# Fitting a nanobody to the methyltransferase RsmD

A protein surface that mixes charged side chains, exposed backbone and small hydrophobic patches poses an awkward chemical problem. Its polar groups are comfortable in water, and a binder has to compensate for the water it displaces. Here that surface belongs to RsmD, a 16S rRNA (guanine(966)-N(2))-methyltransferase from Chloroflexota, and the binder is a nanobody.

Target sequence: MTAQGGTLRIIAGDHRGRRIAVPPAGTRPMTDRVRESLFGVLEPRIVGARFADLCAGSGAVGIEALSRGAVHALFVERSRDAVAIIQANLLALKLTERATLQGADALVALDAPGASFDLIVADPPYDDAALAEGILARCAAPGGPLADEGLLALTGRTRPGNLPLALPEGLRCVRTLIYGDSCVDLMERTEITRAEVGNE

Starting nanobody: DVQLVESGGGLVQPGGSLRLSCAASESISRRSSFAWYRQGPGEQRELVAVIRSNGDTYYADSVKGRFTISRDNAKNMVYLLMSNLRPEDTAVYYCNRRLRGPWGQGTQVTVSS

Computed backbone of the complex, before any changes:
């Protein structure tokens, strides 16, 4: 329990009912309702997944994934205070061996060589369009951080008139979850010809 | 969508071995991740093993140390070698691209004395 930030509850899985600390600042954390709904949709994909929690905040999303059976979760967060909270939460839940924590910009983390994720959840600040666009571009790229069969969930403001999110080539939206003024777009990579991907 | 066809199931005694095969219809198998799932009578389908395009693997705790997933990209094949089989391994086994695309008919594995 922090003096200002309060706690969040893990909804399901091995850590169901455990509470984690949240950063004290007035950020826009994903609500319990949104997190429960999102993970209901992700449920068939969680067990065995390599998971990335971008702009992780308290780490609630990545910890929920680990609780539900993800094999490993990457947590990426720029804020030093948030990084400290994520580290403390992981230690308290004995999840450090199944987690990687990076105090970094999300785009720098996504540019790191080698890693490929089955599920990426990104909750960038709504007023940072460049960050959201950068995440989309990297996930769209063949051989990038989103696995060929992977799914990207990106939070944002609900768009007027239910307009679809503008996507780069290489991604398609498979579902949009709407929660009043916020939404989560679920995207996968389009099928790719051999000519569009270098030799493997 | 890519078509995946499972084969190699059968009746085996406890402690026995079987090798399941999964044939992919198209050339995307080199970059695709593949997984084996199983479903026992009246149960939900559960993940058994994953092999990723880079060769990394994952195994459910219930099969770790007994099952081996592998792939032959030249033949567009994925395999599941099952050793030291137990009655609780009895199920229909399915191959899939990590829940992308339709399910095949599966292949039945029955472990009984």
């Amino acid at each position: 329990m922090t003096a200002q930030g309060g706690t969040l509850r893990i909804i399901a899985g091995d850590h169901r009912g455990r509470r984690i600390a949240v950063p004290p600042a007035g950020t826009r954390p994903m609500t319990d309702r949104v997190r429960e709904s999102l993970f209901g949709v992700l449920e068939p994909r969680i067990v065995g997944a390599r998971f990335a929690d971008l702009c992780a905040g308290s780490g609630a999303v990545g910890i929920e994934a680990l609780s539900r059976g993800a094999v490993h979760a990457l947590f990426v967060e720029r804020s030093r205070d948030a990084v400290a909270i994520i580290q403390a939460n992981l230690l308290a839940l004995k999840l450090t061996e199944r987690a990687t924590l990076q105090g970094a910009d999300a785009l720098v983390a996504l540019d790191a060589p080698g890693a490929s994720f089955d599920l990426i959840v990104a909750d960038p600040p709504y007023d940072d369009a460049a960050l959201a666009e950068g995440i989309l571009a990297r996930c769209a790229a063949p051989g990038g951080p989103l696995a060929d069969e992977g799914l990207l969930a990106l939070t944002g403001r609900t768009r007027p008139g239910n307009l679809p999110l503008a996507l780069p080539e290489g991604l398609r939206c498979v579902r949009t979850l709407i929660y009043g003024d916020s939404c989560v777009d679920l995207m996968e990579r389009t099928e790719i010809t051999r000519a569009e991907v270098g030799n493997e | 969508d890519v078509q995946l066809v499972e084969s190699g199931g059968g009746l085996v005694q406890p402690g026995g071995s079987l090798r399941l095969s999964c044939a992919a219809s198209e050339s995307i198998s080199r970059r695709s991740s593949f997984a084996w799932y199983r479903q026992g009578p009246g149960e939900q389908r559960e993940l058994v093993a994953v092999i990723r395009s880079n060769g990394d693997t994952y195994y459910a705790d219930s099969v770790k140390g007994r099952f081996t997933i592998s792939r032959d990209n030249a033949k567009n094949m994925v395999y599941l070698l099952m050793s030291n089989l137990r009655p609780e391994d009895t199920a229909v086994y399915y191959c899939n691209r990590r829940l992308r695309g339709p399910w095949g008919q599966g292949t039945q594995v029955t472990v009984s004395s």

All structures and outcomes here are computed, and none has been confirmed by experiment. Numbering runs sequentially along each chain, without an antibody scheme. Each round makes substitutions in the incumbent, the best design so far, and is compared with it.

## Round 1: I28P+R30L+Y58W+R98K

In the nanobody, Ile28 has no steady target contact, Arg30 rests against the target's Glu200, and Tyr58 against its Gly48 and Val71. Arg98, in CDR3, hydrogen-bonds to the target backbone at Val47 and Gly48 and forms a salt bridge with Asp118.

Computed binding goes down sharply, and the starting design stays. The variant cannot be placed reliably on the target, so there are no new contacts to explain the loss.

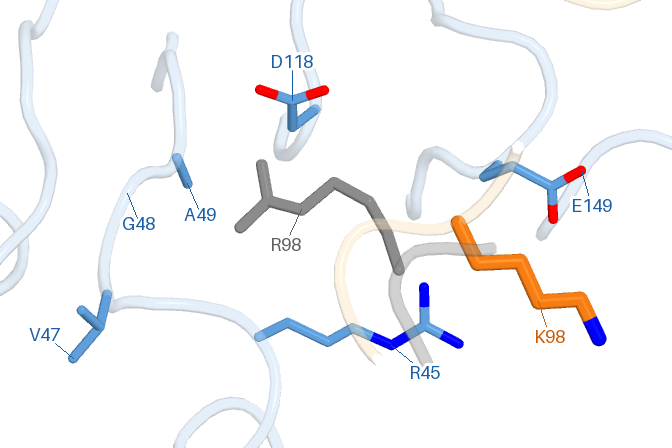
R98K near target Val47, Gly48 and Asp118, with the old side chain gray, the new one orange and target residues blue. Only one of the repeated predictions is pictured each time, with dashes for its possible hydrogen bonds; the text goes by what most predictions agree on, which may be fewer bonds.

## Round 2: R31Y+S32Y+Y58T+R97G

In CDR1, Arg31 pairs with the target's Asp148 and Glu200, and Ser32 hydrogen-bonds to its Glu149. Binder Tyr58 covers target Gly48 and Val71, while binder Arg97 pairs with Glu149 and Glu191.

The set is predicted to destabilize the complex greatly and is dropped. No dependable pose emerges, but removing arginines that face acidic residues is a plausible cause.

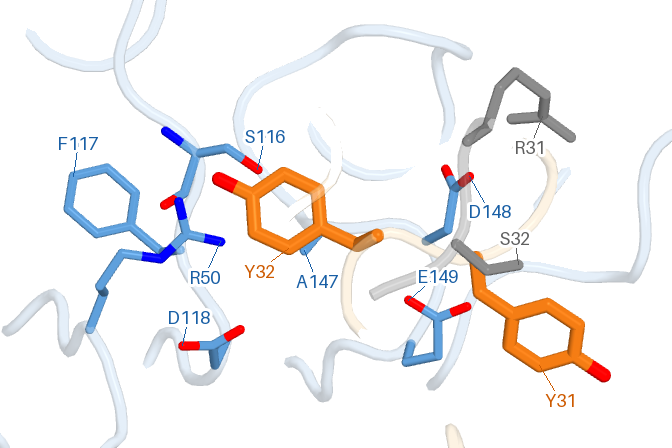
R31Y+S32Y overlaid on the incumbent's pose, near target Asp118, Asp148 and Glu149.

## Round 3: R31K+S32D+R52K+L99K

Binder Arg31 and Ser32 face the target's acidic Asp148 and Glu149. Arg52, in CDR2, bonds to the target's Gly48 backbone, pairs with Asp118 and lies against the like-charged Arg50. Binder Leu99 leans on target Pro44 and Arg45.

This variant is predicted to bind far more weakly and is set aside. Its placement is uncertain, though the new Asp32 may repel target Glu149.

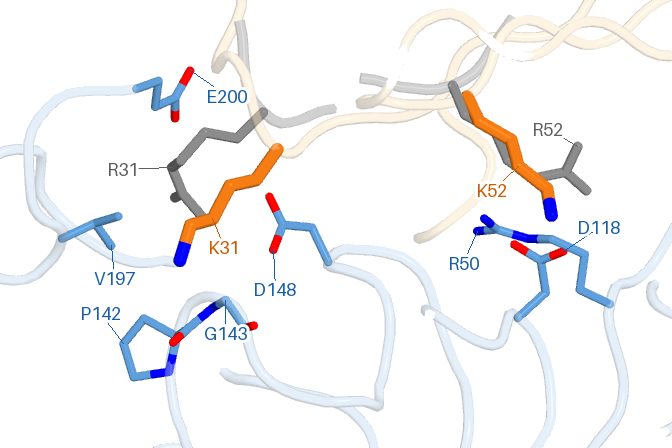
R31K+R52K overlaid on the incumbent's pose, near target Arg50, Asp118, Asp148 and Glu200.

## Round 4: R31Y+S32R+S33R+R52E

Binder Arg31, Ser32 and Ser33 engage the target's Asp148 and Glu149, with Ser33 using its backbone. Binder Arg52 reaches target Gly48, Arg50 and Asp118.

The substitutions are predicted to weaken binding severely, so the incumbent holds. There is no trustworthy structure, but larger side chains could crowd CDR1 even as they add positive charge.

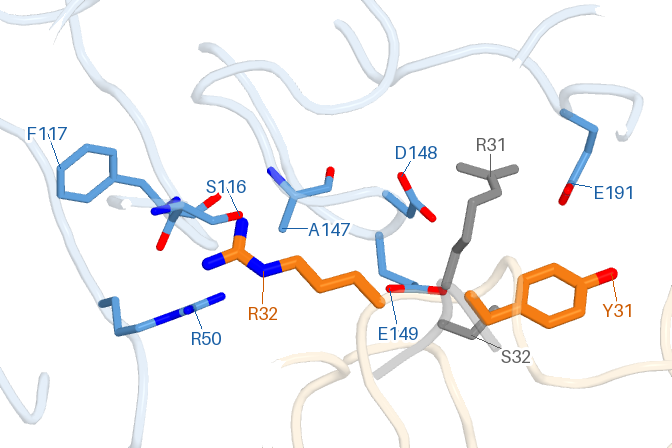
R31Y+S32R overlaid on the incumbent's pose, near target Ala147, Asp148 and Glu149.

## Round 5: S27W+I28V+Y58W+R97K

Ser27 and Ile28 in CDR1 have no lasting target contact. Binder Tyr58 touches target Gly48 and Val71, and binder Arg97 forms salt bridges with Glu149 and Glu191.

Computed binding is about the same, and the incumbent stays. Trp27 meets target Thr193, Arg194 and Val197, Trp58 extends its reach to Val47, and Lys97 touches Glu149 without the old salt bridges. Elsewhere, binder Arg31 loses packing and a backbone hydrogen bond with target Glu200, and framework Leu47 leaves target Val47. Gains and losses may simply cancel.

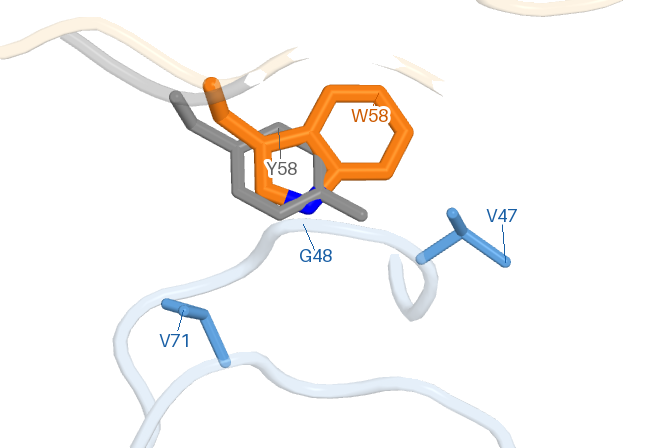
Y58W beside target Val47, Gly48 and Val71.

## Round 6: I28L+R31P+S33G+Y58T

Binder Ile28 has no regular partner, Arg31 pairs with target Asp148 and Glu200, and the Ser33 backbone bonds to target Glu149. Binder Tyr58 lies over Gly48 and Val71.

Together these are predicted to diminish binding greatly, and none is kept. The pose is unresolved. Proline restricts a backbone and glycine loosens it, so CDR1 may lose its shape along with its salt bridges.

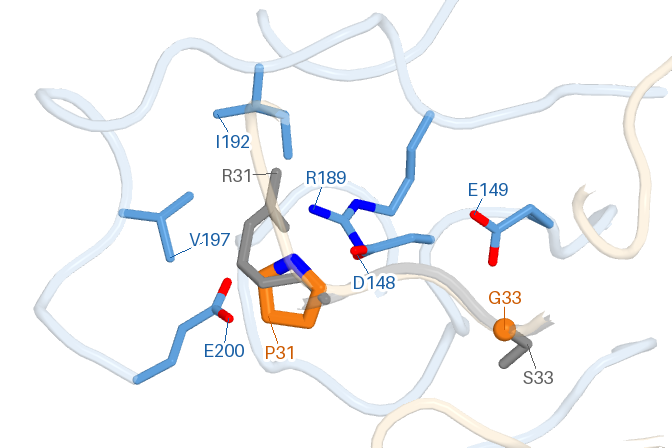
R31P+S33G overlaid on the incumbent's pose, near target Asp148, Glu149 and Glu200.

## Round 7: S27Q+S32H+R98H+R100D

Binder Ser27 has no steady partner, Ser32 bonds to target Glu149, and Arg98 holds target Val47, Gly48 and Asp118. Arg100, in CDR3, pairs with target Glu188 and Glu191 and bonds to the backbone of Asp148 and Arg189.

Computed binding goes down steeply, leaving the incumbent in place. No reliable pose results, but aspartate at position 100 would probably be repelled by the target's glutamates.

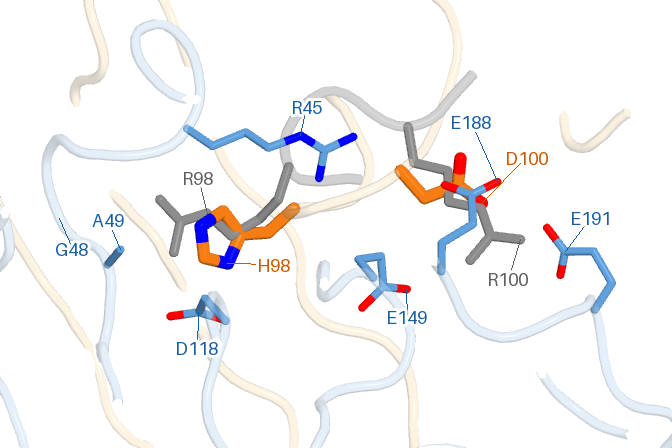
R98H+R100D overlaid on the incumbent's pose, near target Asp118, Glu188 and Glu191.

## Round 8: S32T+S33D

Both CDR1 serines hydrogen-bond to target Glu149, Ser33 through its backbone.

The pair is predicted to destabilize the complex badly and is discarded. Although the geometry is uncertain, a new carboxylate close to the target's acidic loop is a reasonable suspect.

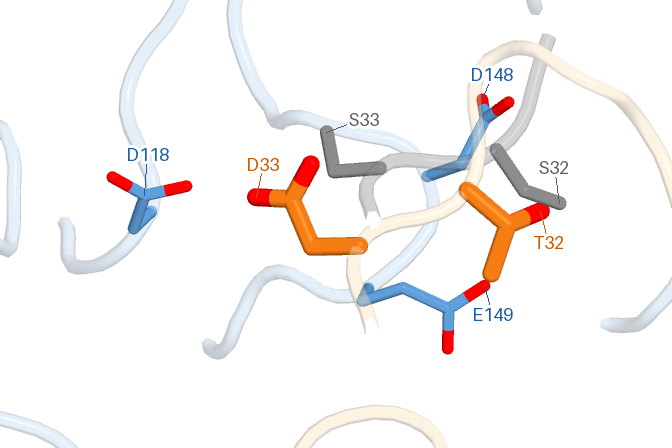
S32T+S33D beside target Asp118, Asp148 and Glu149.

## Round 9: R97E+R100F

These CDR3 arginines form salt bridges with the target's glutamates: Arg97 with Glu149 and Glu191, Arg100 with Glu188 and Glu191.

The variant is predicted to bind much more weakly and goes no further. It has no dependable placement, perhaps because the loop no longer complements this negative patch.

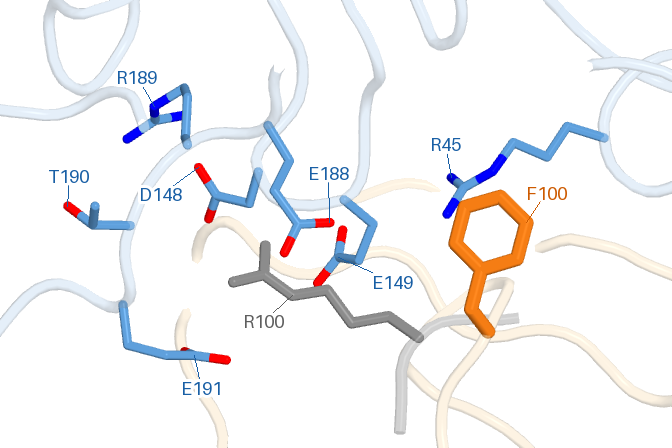
R100F overlaid on the incumbent's pose, near target Glu149, Glu188 and Glu191.

## Round 10: R98V

Binder Arg98 bonds to the backbone of target Val47 and Gly48 and pairs with Asp118.

This substitution alone is predicted to weaken binding greatly, so arginine stays. The new contacts cannot be read, but valine's side chain offers neither charge nor hydrogen bonds, and in this design perhaps nothing else can take over.

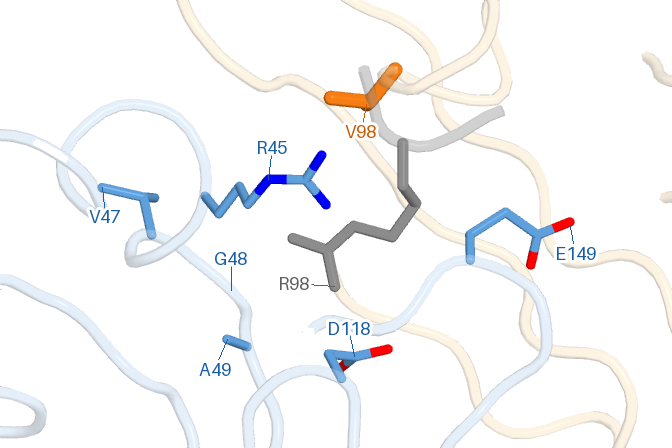
R98V overlaid on the incumbent's pose, near target Val47, Gly48 and Asp118.

## Round 11: R98E+R100H

Besides their bonds to the target backbone, binder Arg98 pairs with Asp118, and binder Arg100 with Glu188 and Glu191.

Computed binding goes far down, and the incumbent remains. With no credible pose, one can only infer that charge reversal and lost hydrogen-bond donors suit this acidic region poorly.

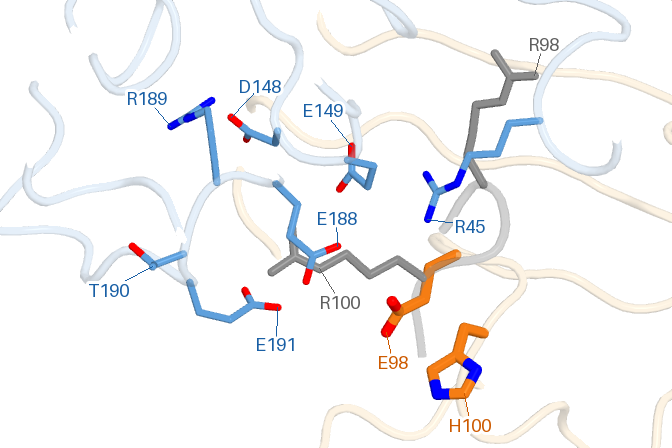
R98E+R100H overlaid on the incumbent's pose, near target Glu149, Glu188 and Glu191.

## Round 12: R31Y+Y58F

Binder Arg31 pairs with target Asp148 and Glu200, while binder Tyr58 sits against Gly48 and Val71.

The combination is predicted to diminish binding sharply and is dropped, with no clear pose. Phenylalanine keeps the aromatic ring, so the lost charge at position 31 seems the likelier cause, although neither substitution is tested alone.

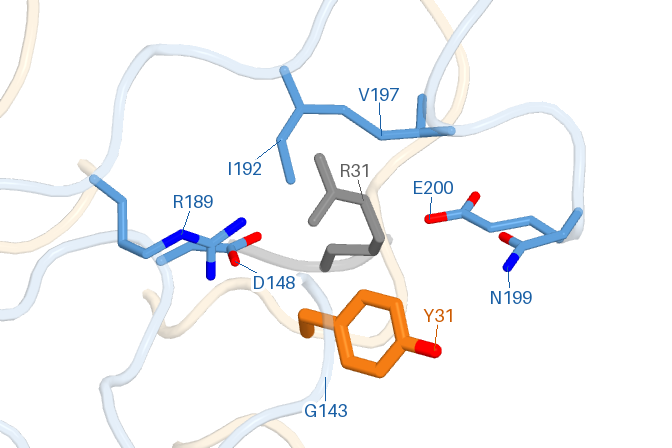
R31Y beside target Gly143, Asp148 and Glu200.

## Round 13: Y58H+R98L

Binder Tyr58 contacts target Gly48 and Val71. Binder Arg98 engages Asp118 and the backbone of Val47 and Gly48.

This pair is predicted to destabilize the complex severely, and the incumbent is unchanged. Placement is again unreliable. As with valine, leucine at position 98 may leave the target backbone without a hydrogen-bond partner.

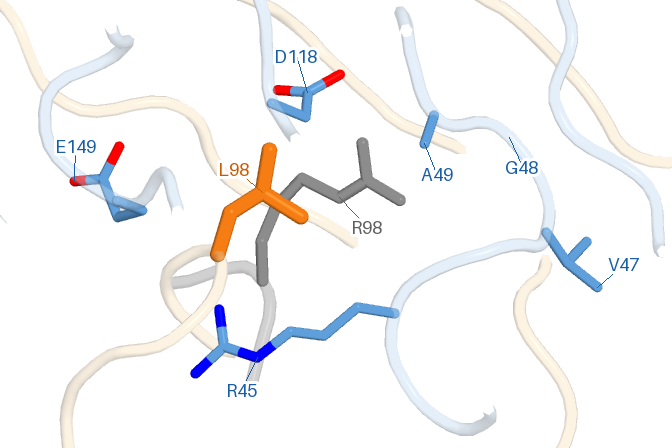
R98L overlaid on the incumbent's pose, near target Val47, Gly48, Ala49 and Asp118.

## Round 14: R52Y

Binder Arg52 bonds to the target's Gly48 backbone and pairs with Asp118, while lying against the positively charged Arg50.

The substitution is predicted to strengthen binding, and this variant becomes the incumbent. Tyr52 keeps the Gly48 bond and the contact with Arg50 but gives up the salt bridge. Relief from charge repulsion probably outweighs that loss. Elsewhere, binder Asp1 no longer sits near the like-charged target Glu191, and binder Arg31 loses its packing and backbone bond with Glu200.

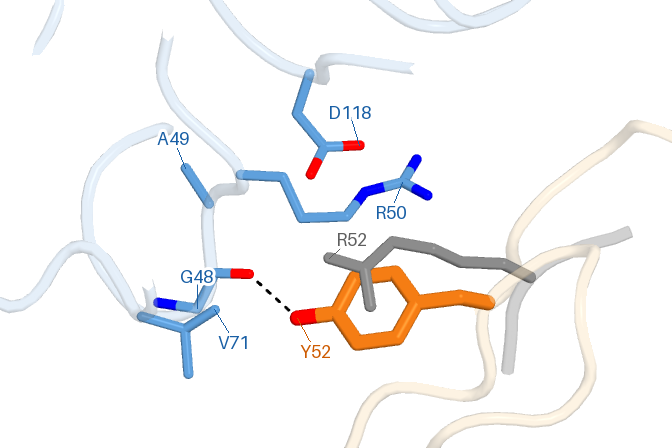
R52Y beside target Gly48, Arg50 and Asp118.

## Round 15: L99N

Leu99, in CDR3, rests on the target's helical residues Pro44 and Arg45.

Computed binding is essentially unchanged, and leucine is retained. Asn99 only grazes the same residues, which suggests that leucine's hydrophobic bulk is not essential here.

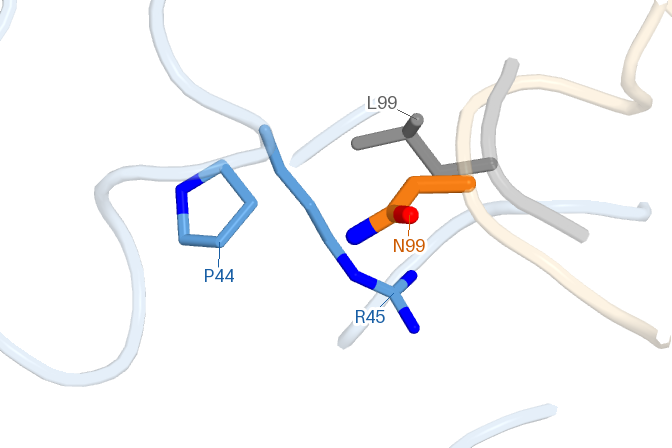
L99N beside target Pro44 and Arg45.

## Round 16: Y58R

In the current incumbent, Tyr58 of CDR2 covers target Val47, Gly48 and Val71.

With arginine there, the nanobody is predicted to bind far more weakly, so tyrosine stays. No firm pose is available, but a flexible, charged side chain probably fits this nonpolar patch less well than an aromatic ring.

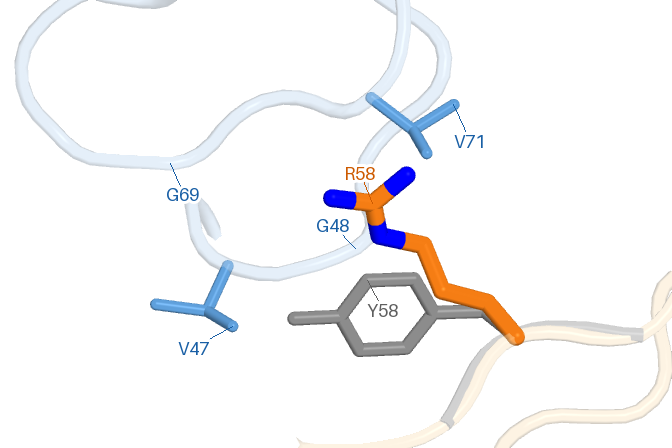
Y58R overlaid on the incumbent's pose, near target Val47, Gly48 and Val71.

## Round 17: S33T+N54D

Binder Ser33 bonds through its backbone to target Glu149. Asn54, in CDR2, has no consistent target contact.

Computed binding goes up, and both substitutions join Tyr52 in the incumbent. Thr33 preserves the backbone bond, while Asp54 forms a salt bridge with target Arg50. That pairing is an appealing explanation, though it is not isolated. Elsewhere, binder Arg30 gains a salt bridge to Glu200, binder Arg98 trades contact with Glu149 for a bond to the Val47 backbone, and binder Asp1 again approaches Glu191.

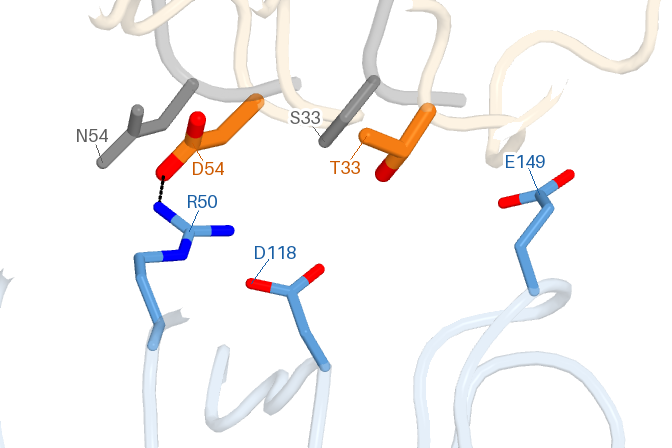
S33T+N54D beside target Arg50, Asp118 and Glu149.

## Round 18: F34M+D56S+R98L+L99N

Binder Phe34 has no steady target contact, and Asp56 only brushes target Arg50. Binder Arg98 now bonds to the backbone of target Arg45 and Val47, and Leu99 leans on target Pro44 and Arg45.

The set is predicted to boost binding and is carried forward. Met34 makes no steady contact, Ser56 hydrogen-bonds to target Arg50, and Leu98 settles against target Gly48 and Ala49. Asn99 touches Pro44 and Arg45 and takes over the bonds to the Arg45 and Val47 backbone.

CDR1 contacts shift too. Ser29 meets target Asp148, Arg31 bonds to the target's Leu146 backbone, and Thr33 exchanges its bond to Glu149 for one to Asp118. Binder Arg30 loses its salt bridge to Glu200, and binder Asp1 parts from Glu191.

The handover to Asn99 may explain why Leu98 is tolerated here when the round 13 variant fares so poorly, but no single substitution can claim the gain.

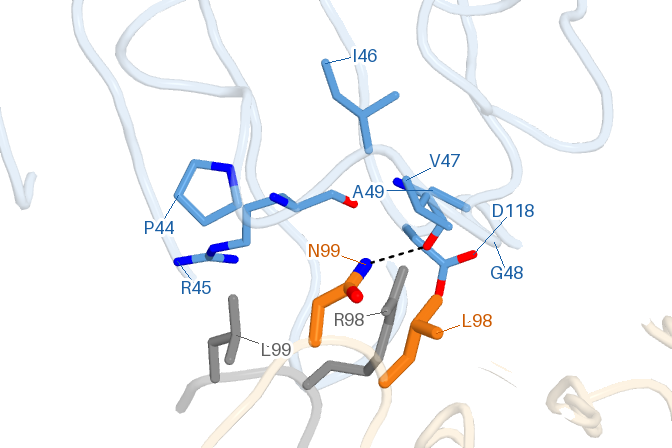
R98L+L99N beside target Pro44, Arg45, Val47, Gly48 and Ala49.

## The final design: S33T+F34M+R52Y+N54D+D56S+R98L+L99N

The best design combines rounds 14, 17 and 18. It is predicted to bind far more tightly than the starting nanobody, and its interface is modelled with confidence.

Final sequence: DVQLVESGGGLVQPGGSLRLSCAASESISRRSTMAWYRQGPGEQRELVAVIYSDGSTYYADSVKGRFTISRDNAKNMVYLLMSNLRPEDTAVYYCNRLNRGPWGQGTQVTVSS

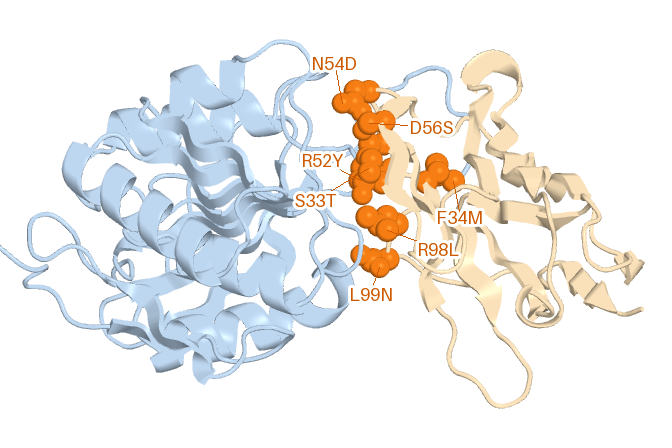
The whole final complex, with the target pale blue, the binder pale orange and side chains that differ from the start as orange spheres.

## What this target wants from a binder

The predictions favor positive charge and hydrogen-bond donors opposite the target's acids. Binder Arg31 pairs with Asp148, Arg97 with Glu149 and Arg100 with Glu188, supported by small hydroxyl side chains at binder positions 29, 32 and 33. Around target Arg50, they favor neutral or acidic partners in CDR2: Tyr52, Asp54 and Ser56.

Along the target stretch from Pro44 to Ala49, the predictions favor a CDR3 side chain that hydrogen-bonds to exposed backbone, either Arg98 or Asn99 with Leu98 alongside. Over target Val71, they favor an aromatic residue such as tyrosine at binder position 58.

The changes to avoid, as far as computed binding shows, are arginine at position 58 and removal of Arg98 without a replacement donor. Every variant that replaces Arg31, Ser32 or Arg100, or puts an acid opposite the target's acids, is also predicted to bind much more weakly, although those substitutions are only tested in combination.